Student: The target is an RNA methyltransferase from Pentapetalae, possibly just one domain: MGFTHRESGTMLGAPKQFLSVTKWIHLNWGDDGLISLFTKIWRLLHPGGVFVLEPQPWESYEKNRRVSETTASNYRSIMFRPESFQEILLDKIGFRMVEDVTSGLSDTRTGFDRPIFAFYK

The starting binder is a nanobody: QVQLVESGGGLVQPGGSLRLSCVDSRSISDSYRKNWYRQAPGKERELVAALLIYDRAAYADSVKGRFTISRDNAKNTVYLQMRDLKPEDTAVYYCNLRPLFSGEEGPWGQGTQVTVSS

Predicted structure:
């Protein structure tokens, strides 16, 4: 049984808000919040469990940076941008494998989907 | 109220090394994020290194591979080891210790000057 970070719906129909919860945690709590989230997910998974992630691009962070003084301040201090999340999850958190599962999980037509990754404990 | 002390700056030739120190009792606390910022004349202060929760280190792209942040709990000290220094590293360097998940960037100490010049 895998652990999926579920924020708003089913895995196959997950809307954009499921995908943005990681961004909002990151903007509201900074890199420490992101690392805490990834670490907690890893600890809660059973061996062989899976964490599914669709990273928001940095442009999405930039567009939302000024929602509050806190998000603006954290945006200036973020050092772990979304393109480094795979490295963090594998090298620092301790997931053993990653798989691009975009085609199996996207509910939109190909060509416009953001990558979706499955990380295995 | 708490007055951290930065030290270890100086004049160094390009390619040289320096180790900056930041002494403060909060450096041993896992509830505090440890940061190094720098500010060159006429420029905005920029974050260059952080020691995050669980002692995870992060670096600005401009210093990756050359700078290392660490701490020594026995000495209540956060370090910034700088290697392969370049003229563009010239700045006043500031240590910043703030509670985890805080969005506030201040307060700031006096900093320590690093000058890289031939």
């Amino acid at each position: 049984m895998g652990f999926t970070h579920r924020e708003s719906g089913t895995m196959l129909g997950a809307p954009k808000q499921f995908l943005s919860v990681t961004k909002w945690i990151h903007l509201n709590w900074g890199d420490d919040g992101l690392i805490s989230l990834f670490t907690k997910i890893w600890r809660l998974l059973h061996p062989g469990g899976v964490f599914v992630l669709e990273p928001q691009p940095w442009e999405s962070y930039e567009k939302n940076r000024r929602v509050s003084e806190t998000t603006a301040s954290n945006y200036r201090s973020i050092m772990f941008r979304p393109e480094s999340f795979q490295e963090i999850l594998l090298d620092k958190i301790g997931f053993r494998m990653v798989e691009d599962v975009t085609s199996g999980l996207s509910d939109t037509r190909t060509g416009f989907d953001r990558p979706i990754f499955a990380f295995y404990k | 109220q708490v007055q951290l002390v930065e030290s270890g700056g100086g004049l160094v030739q390009p390619g040289g090394s320096l180790r900056l120190s930041c002494v403060d009792s909060r450096s041993i606390s896992d509830s505090y994020r440890k940061n190094w910022y720098r500010q060159a004349p006429g420029k905005e202060r920029e974050l260059v290194a952080a020691l995050l929760i669980y002692d995870r280190a992060a670096y600005a792209d401009s210093v990756k591979g050359r700078f290392t942040i660490s701490r020594d709990n026995a000495k209540n000290t956060v370090y910034l080891q700088m290697r392969d220094l370049k003229p563009e590293d010239t700045a006043v360097y500031y240590c910043n210790l703030r509670p985890l998940f805080s969005g506030e960037e201040g307060p700031w100490g006096q900093g320590t000057q690093v000058t890289v010049s031939s």

Where do they meet?

Tutor: On a mostly helical surface. Numbering each chain sequentially, the binder's CDR2 covers target I35, F80 and their neighbors, while CDR3 reaches W29, D32, S73 and R76. Both R33 in CDR1 and R98 in CDR3 hydrogen-bond to target S77. All structures and effects here are model predictions, untested by experiment.

Student: What do the binder substitutions R33→I and R56→Q do together?

Tutor: They are predicted to weaken binding greatly. R33 and R56 hydrogen-bond to the backbones of target S77 and K92, respectively. The mutant has no reliable pose, so we cannot tell which replacement matters.

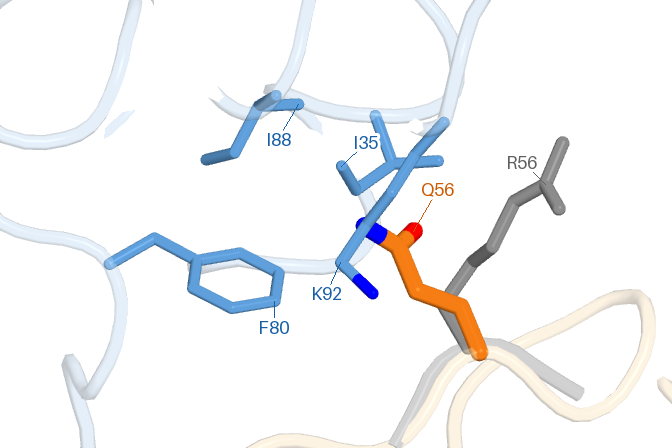
R56→Q laid onto the earlier pose near target I35, F80, I88 and K92, with the old side chain gray, the new one orange and target residues blue. Dashes in these pictures mark polar contacts in a single prediction; a bond that most other predictions lack is treated as absent in the text.

Student: And Y54→Q with E105→H?

Tutor: Predicted binding is far weaker, with no dependable pose. Y54 in CDR2 rests against target I35 and T39, and E105 in CDR3 forms a salt bridge with target R76. Losing the ring, the negative charge or both could be responsible.

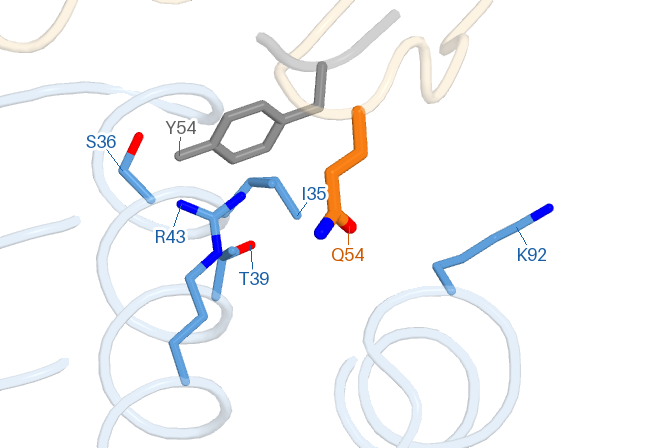
Y54→Q near target I35, S36, T39, R43 and K92.

Student: What about F101→N in CDR3?

Tutor: It is predicted to strengthen binding, and becomes the current lead. Phenylalanine lies against target W29 and D32, whereas asparagine keeps only W29. A small polar group may be comfortable near that aspartate, but the contacts don't really explain the gain.

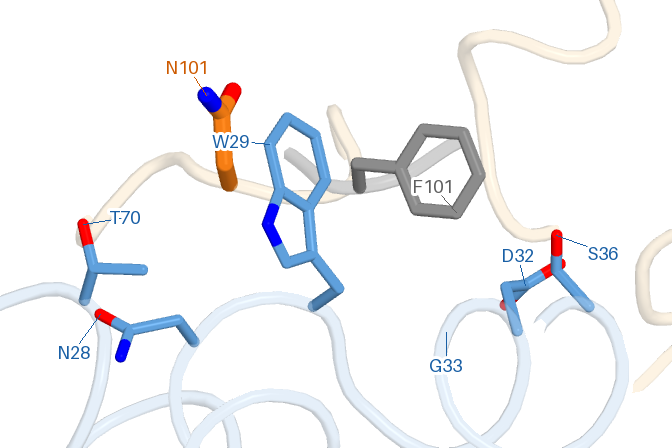
F101→N near target N28, W29, D32, G33, S36 and T70.

Student: Suppose we make Y54→S and N101→S.

Tutor: That is predicted to weaken binding sharply, leaving the pose uncertain. Serine may be too short to replace Y54 against target I35 and T39, or N101 against W29. Both mutants lacking Y54 fare badly, though each carries another substitution.

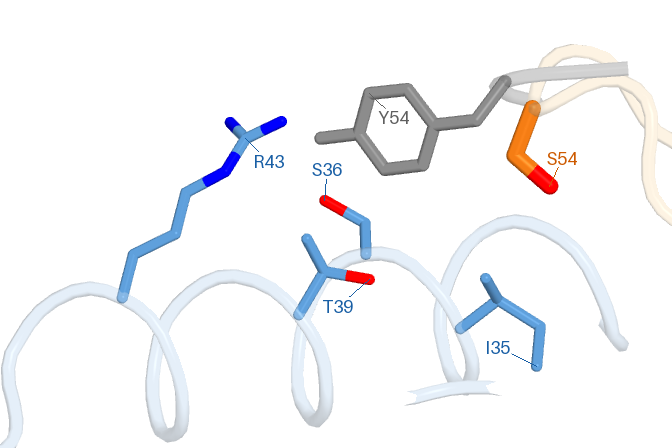
Y54→S near target I35, S36, T39 and R43.

Student: How do A58→L and Y59→V fare in CDR2?

Tutor: Much weaker binding is predicted, without a trustworthy pose. A58 sits against target M79 and F80, while Y59 only grazes M79. Branched leucine might fit poorly, or the tyrosine might support the nanobody's own structure.

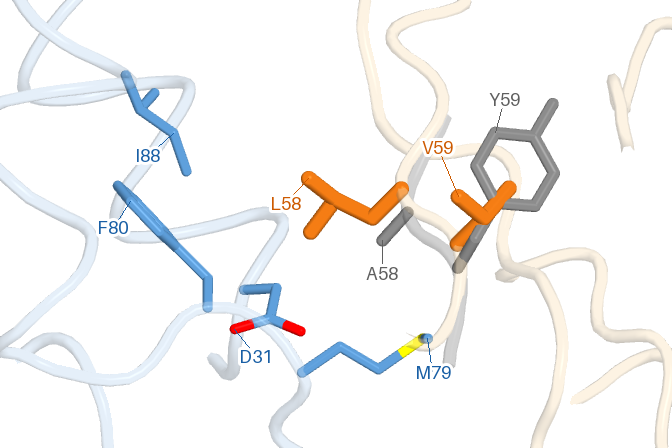
A58→L and Y59→V near target D31, M79, F80 and I88.

Student: What does L100→R do in CDR3?

Tutor: Predicted binding is about unchanged, so the current lead stays. Leucine touches target W29 and D32; arginine gives up W29 and adds a salt bridge to D32. Losses elsewhere may offset that: binder R33 loses the salt bridge it has with target D31 in the current lead, and R33 and R56 stop packing against S77 and K92, respectively.

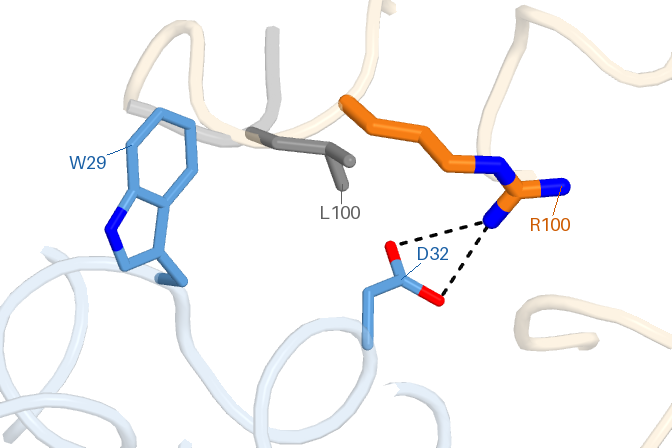
L100→R beside target W29 and D32.

Student: And I53→L in CDR2?

Tutor: This alone is predicted to weaken binding drastically, and no convincing pose emerges. I53 fits against target D32 and I35, with its backbone hydrogen-bonded to D32. Leucine is just as large and hydrophobic but branches farther from the backbone, so shape probably matters here.

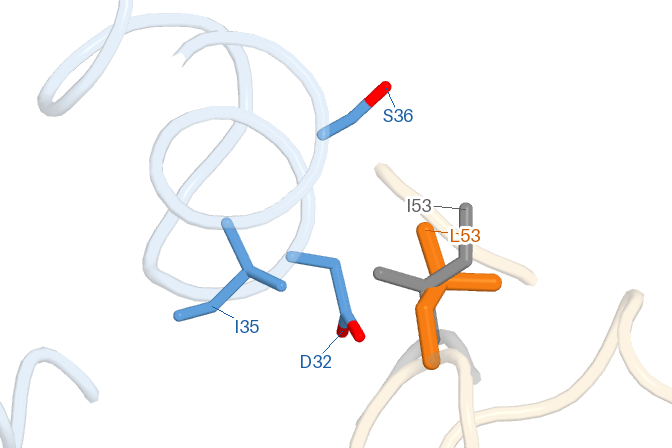
I53→L near target D32, I35 and S36.

Student: What happens with R56→I and S102→T?

Tutor: The pair is predicted to strengthen binding, making this the current lead. I56 gives up arginine's hydrogen bond to target K92 but contacts I35, F80 and K92, a plausible home for a hydrophobic side chain. T102, like serine, only brushes target T70 and S73, while neighboring binder G103 regains a backbone hydrogen bond to S73. Either substitution could contribute.

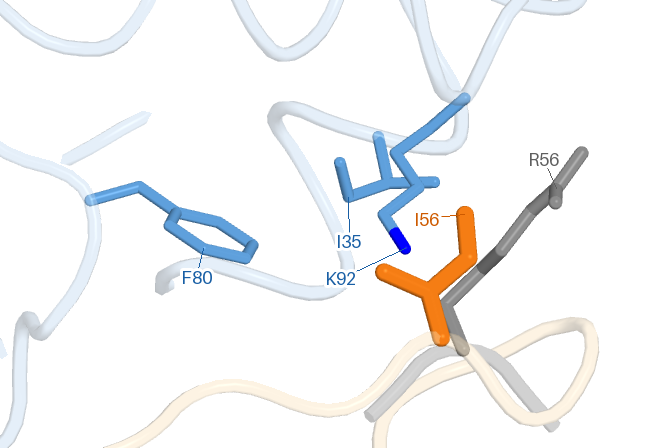
R56→I near target I35, F80 and K92.

Student: Next, A58→S with R98→H?

Tutor: Predicted binding weakens severely. S58 still meets target M79 and F80, but H98 loses arginine's hydrogen bond to S77 and has no lasting target contact. Histidine's shorter reach may be the problem, or a hydroxyl may suit the nonpolar patch poorly.

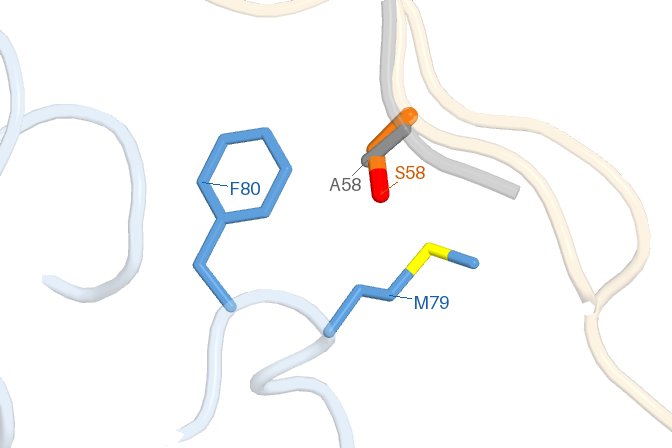
A58→S beside target M79 and F80.

Student: And R33→K in CDR1?

Tutor: It is predicted to weaken binding greatly. Arginine forms a salt bridge with target D31, lies against S77 and hydrogen-bonds to its backbone. Lysine merely skims D32 and S77. Charge alone seems insufficient; arginine's broad guanidinium group can engage several partners at once.

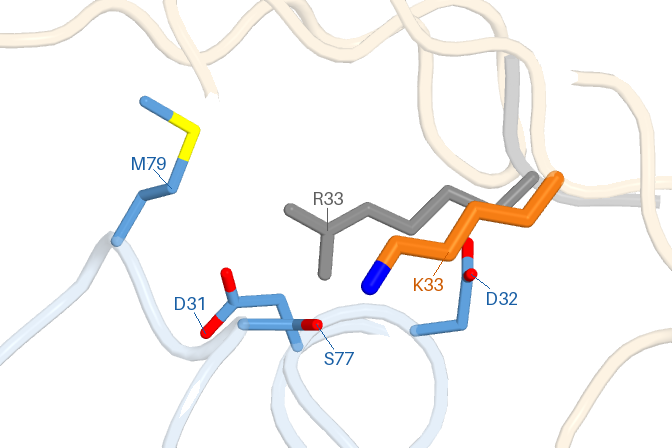
R33→K near target D31, D32, S77 and M79.

Student: What about N101→F with E105→T?

Tutor: The prediction is essentially no change, and the current lead stands. F101 adds target D32 and G33 to the W29 contact. T105 loses the salt bridge to R76, but binder E104 takes it over and hydrogen-bonds to S73 through its backbone. Meanwhile, binder R33 loses its D31 bridge and S77 packing, and G103 its bond to S73. Gains and losses may cancel.

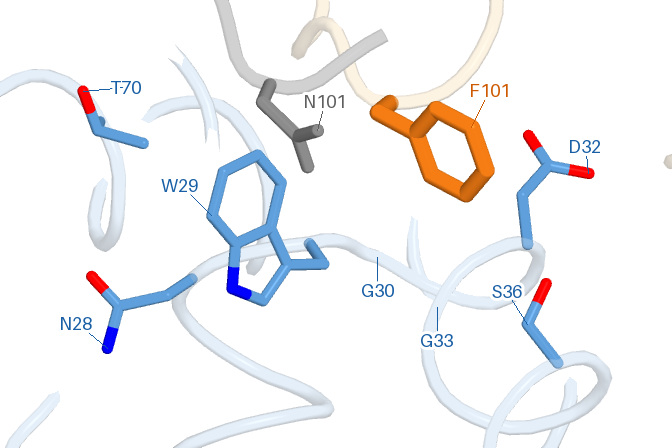
N101→F near target N28, W29, G30, D32, G33, S36 and T70.

Student: How about L100→P and T102→D?

Tutor: Together they are predicted to weaken binding. Proline retains little of leucine's contact with target D32, and D102 loses threonine's faint touch on T70 and S73. In CDR2, L52 slips off D32 and F80, and I56 off F80. Proline may constrain CDR3 awkwardly, or another acid may be unwelcome near this acidic region.

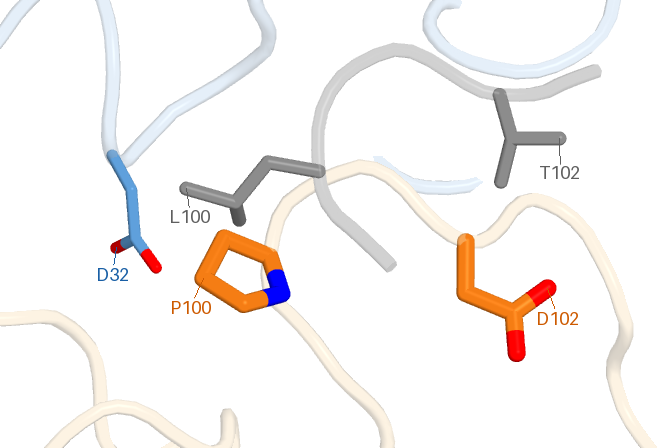
L100→P and T102→D, shown with target D32.

Student: What comes of A58→M with L100→R?

Tutor: This mutant is predicted to strengthen binding and becomes the current lead. M58 keeps target M79 and F80 and extends to I88, while R100 adds a salt bridge to D32. Binder I56 trades F80 for I88, and L52 leaves D32 and F80. Since L100→R alone was neutral, flexible methionine filling the hydrophobic patch is a tempting explanation, but that comparison used an earlier lead.

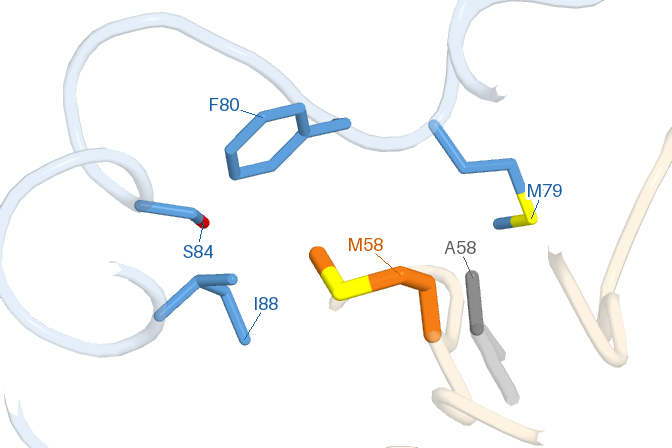
A58→M near target M79, F80, S84 and I88.

Student: And I53→Y with I56→L?

Tutor: Binding is predicted to weaken substantially. Y53 keeps the backbone hydrogen bond and packing with target D32 but loses I35. L56 touches I35, I88 and K92, just as isoleucine does. That, with the earlier I53→L result, casts suspicion on position 53 without clearing L56.

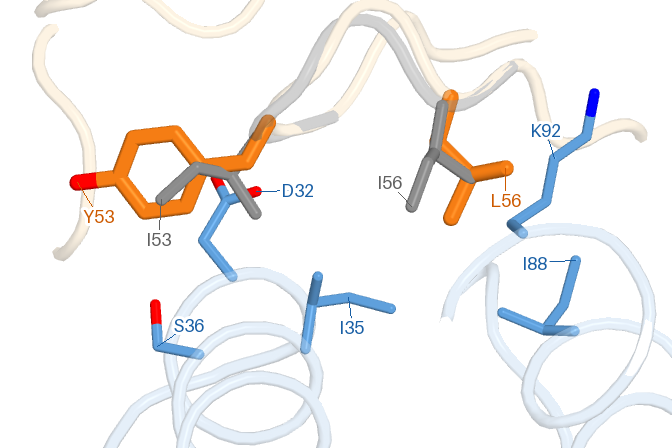
I53→Y and I56→L near target D32, I35, S36, I88 and K92.

Student: What does E104→D do in CDR3?

Tutor: It leaves predicted binding much the same, so it is not kept. Glutamate scarcely meets target S73, whereas aspartate forms a salt bridge with R76. Binder N101 gains packing on W29, but G103 loses its hydrogen bond to S73, perhaps an even trade.

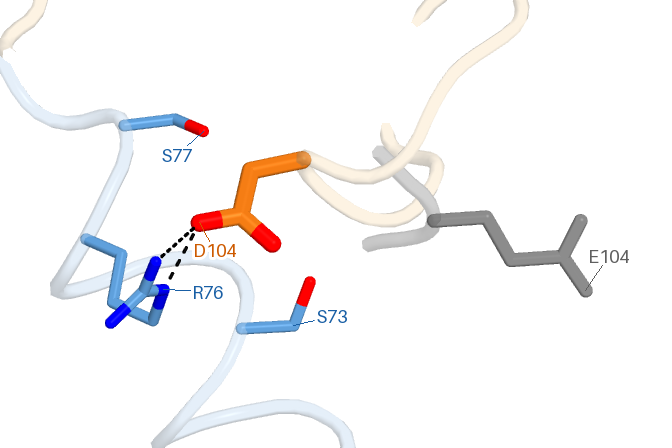
E104→D near target S73, R76 and S77, with the old binder laid onto the new pose.

Student: And R33→W with G103→Y?

Tutor: A large weakening of binding is predicted. W33 loses arginine's interactions with target D31 and S77, only grazing D32. Y103 keeps the backbone bond to S73 and packs against E69 and S73. However, binder R98 loses its bond to S77, R100 its packing on D32, and E105 its bridge to R76. The bulky rings may disrupt this polar network.

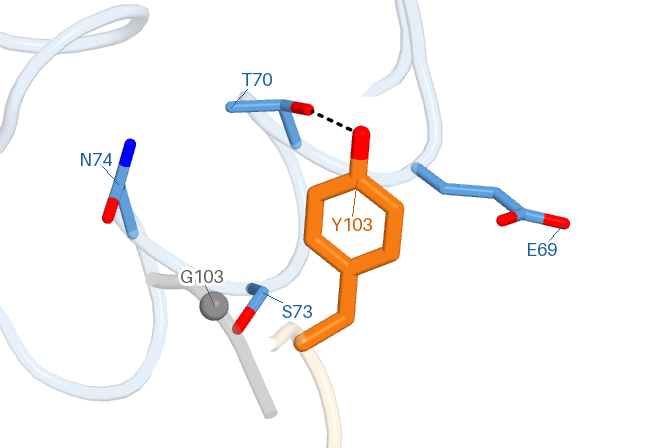
G103→Y near target E69, T70, S73 and N74.

Student: Which design comes out best overall?

Tutor: The one carrying R56→I, A58→M, L100→R, F101→N and S102→T. It is predicted to bind far more strongly than the start, with a confidently modelled interface. Its sequence is: QVQLVESGGGLVQPGGSLRLSCVDSRSISDSYRKNWYRQAPGKERELVAALLIYDIAMYADSVKGRFTISRDNAKNTVYLQMRDLKPEDTAVYYCNLRPRNTGEEGPWGQGTQVTVSS

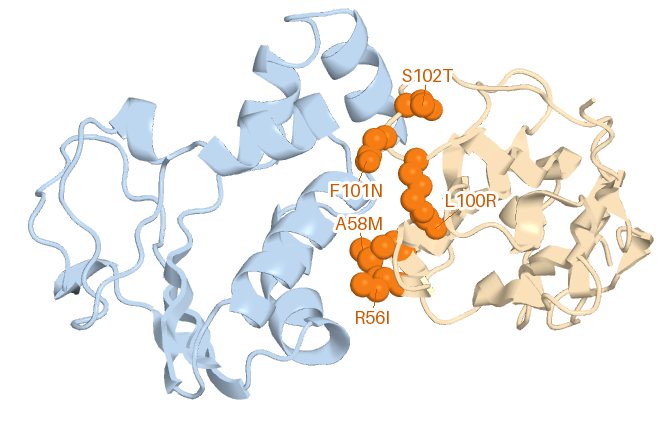
The whole final complex, with the target pale blue, the binder pale orange and side chains that differ from the start as orange spheres.

Student: So what does this target want from a binder?

Tutor: The predictions favor hydrophobic CDR2 side chains of the right shape beside a polar network. Keep isoleucine at binder position 53 against target D32 and I35, and probably tyrosine at 54 against I35 and T39. I56 and M58 suit the patch around I88, though each arrived with another substitution.

On the polar side, the predictions favor arginine at 33, spanning target D31 and S77, and probably at 98, also bonding to S77. Asparagine suits 101, where it finally hydrogen-bonds to the backbone of target G33. R100 pairs with D32 but brings no gain alone, and an acid at binder 104 or 105 can serve R76.

Avoid assuming that similar residues are interchangeable: R33→K and I53→L each greatly weaken predicted binding. Be wary of proline at 100, aspartate at 102 and tyrosine at 103, although these appear only in pairs. And judge any new salt bridge by what the rest of the interface gives up.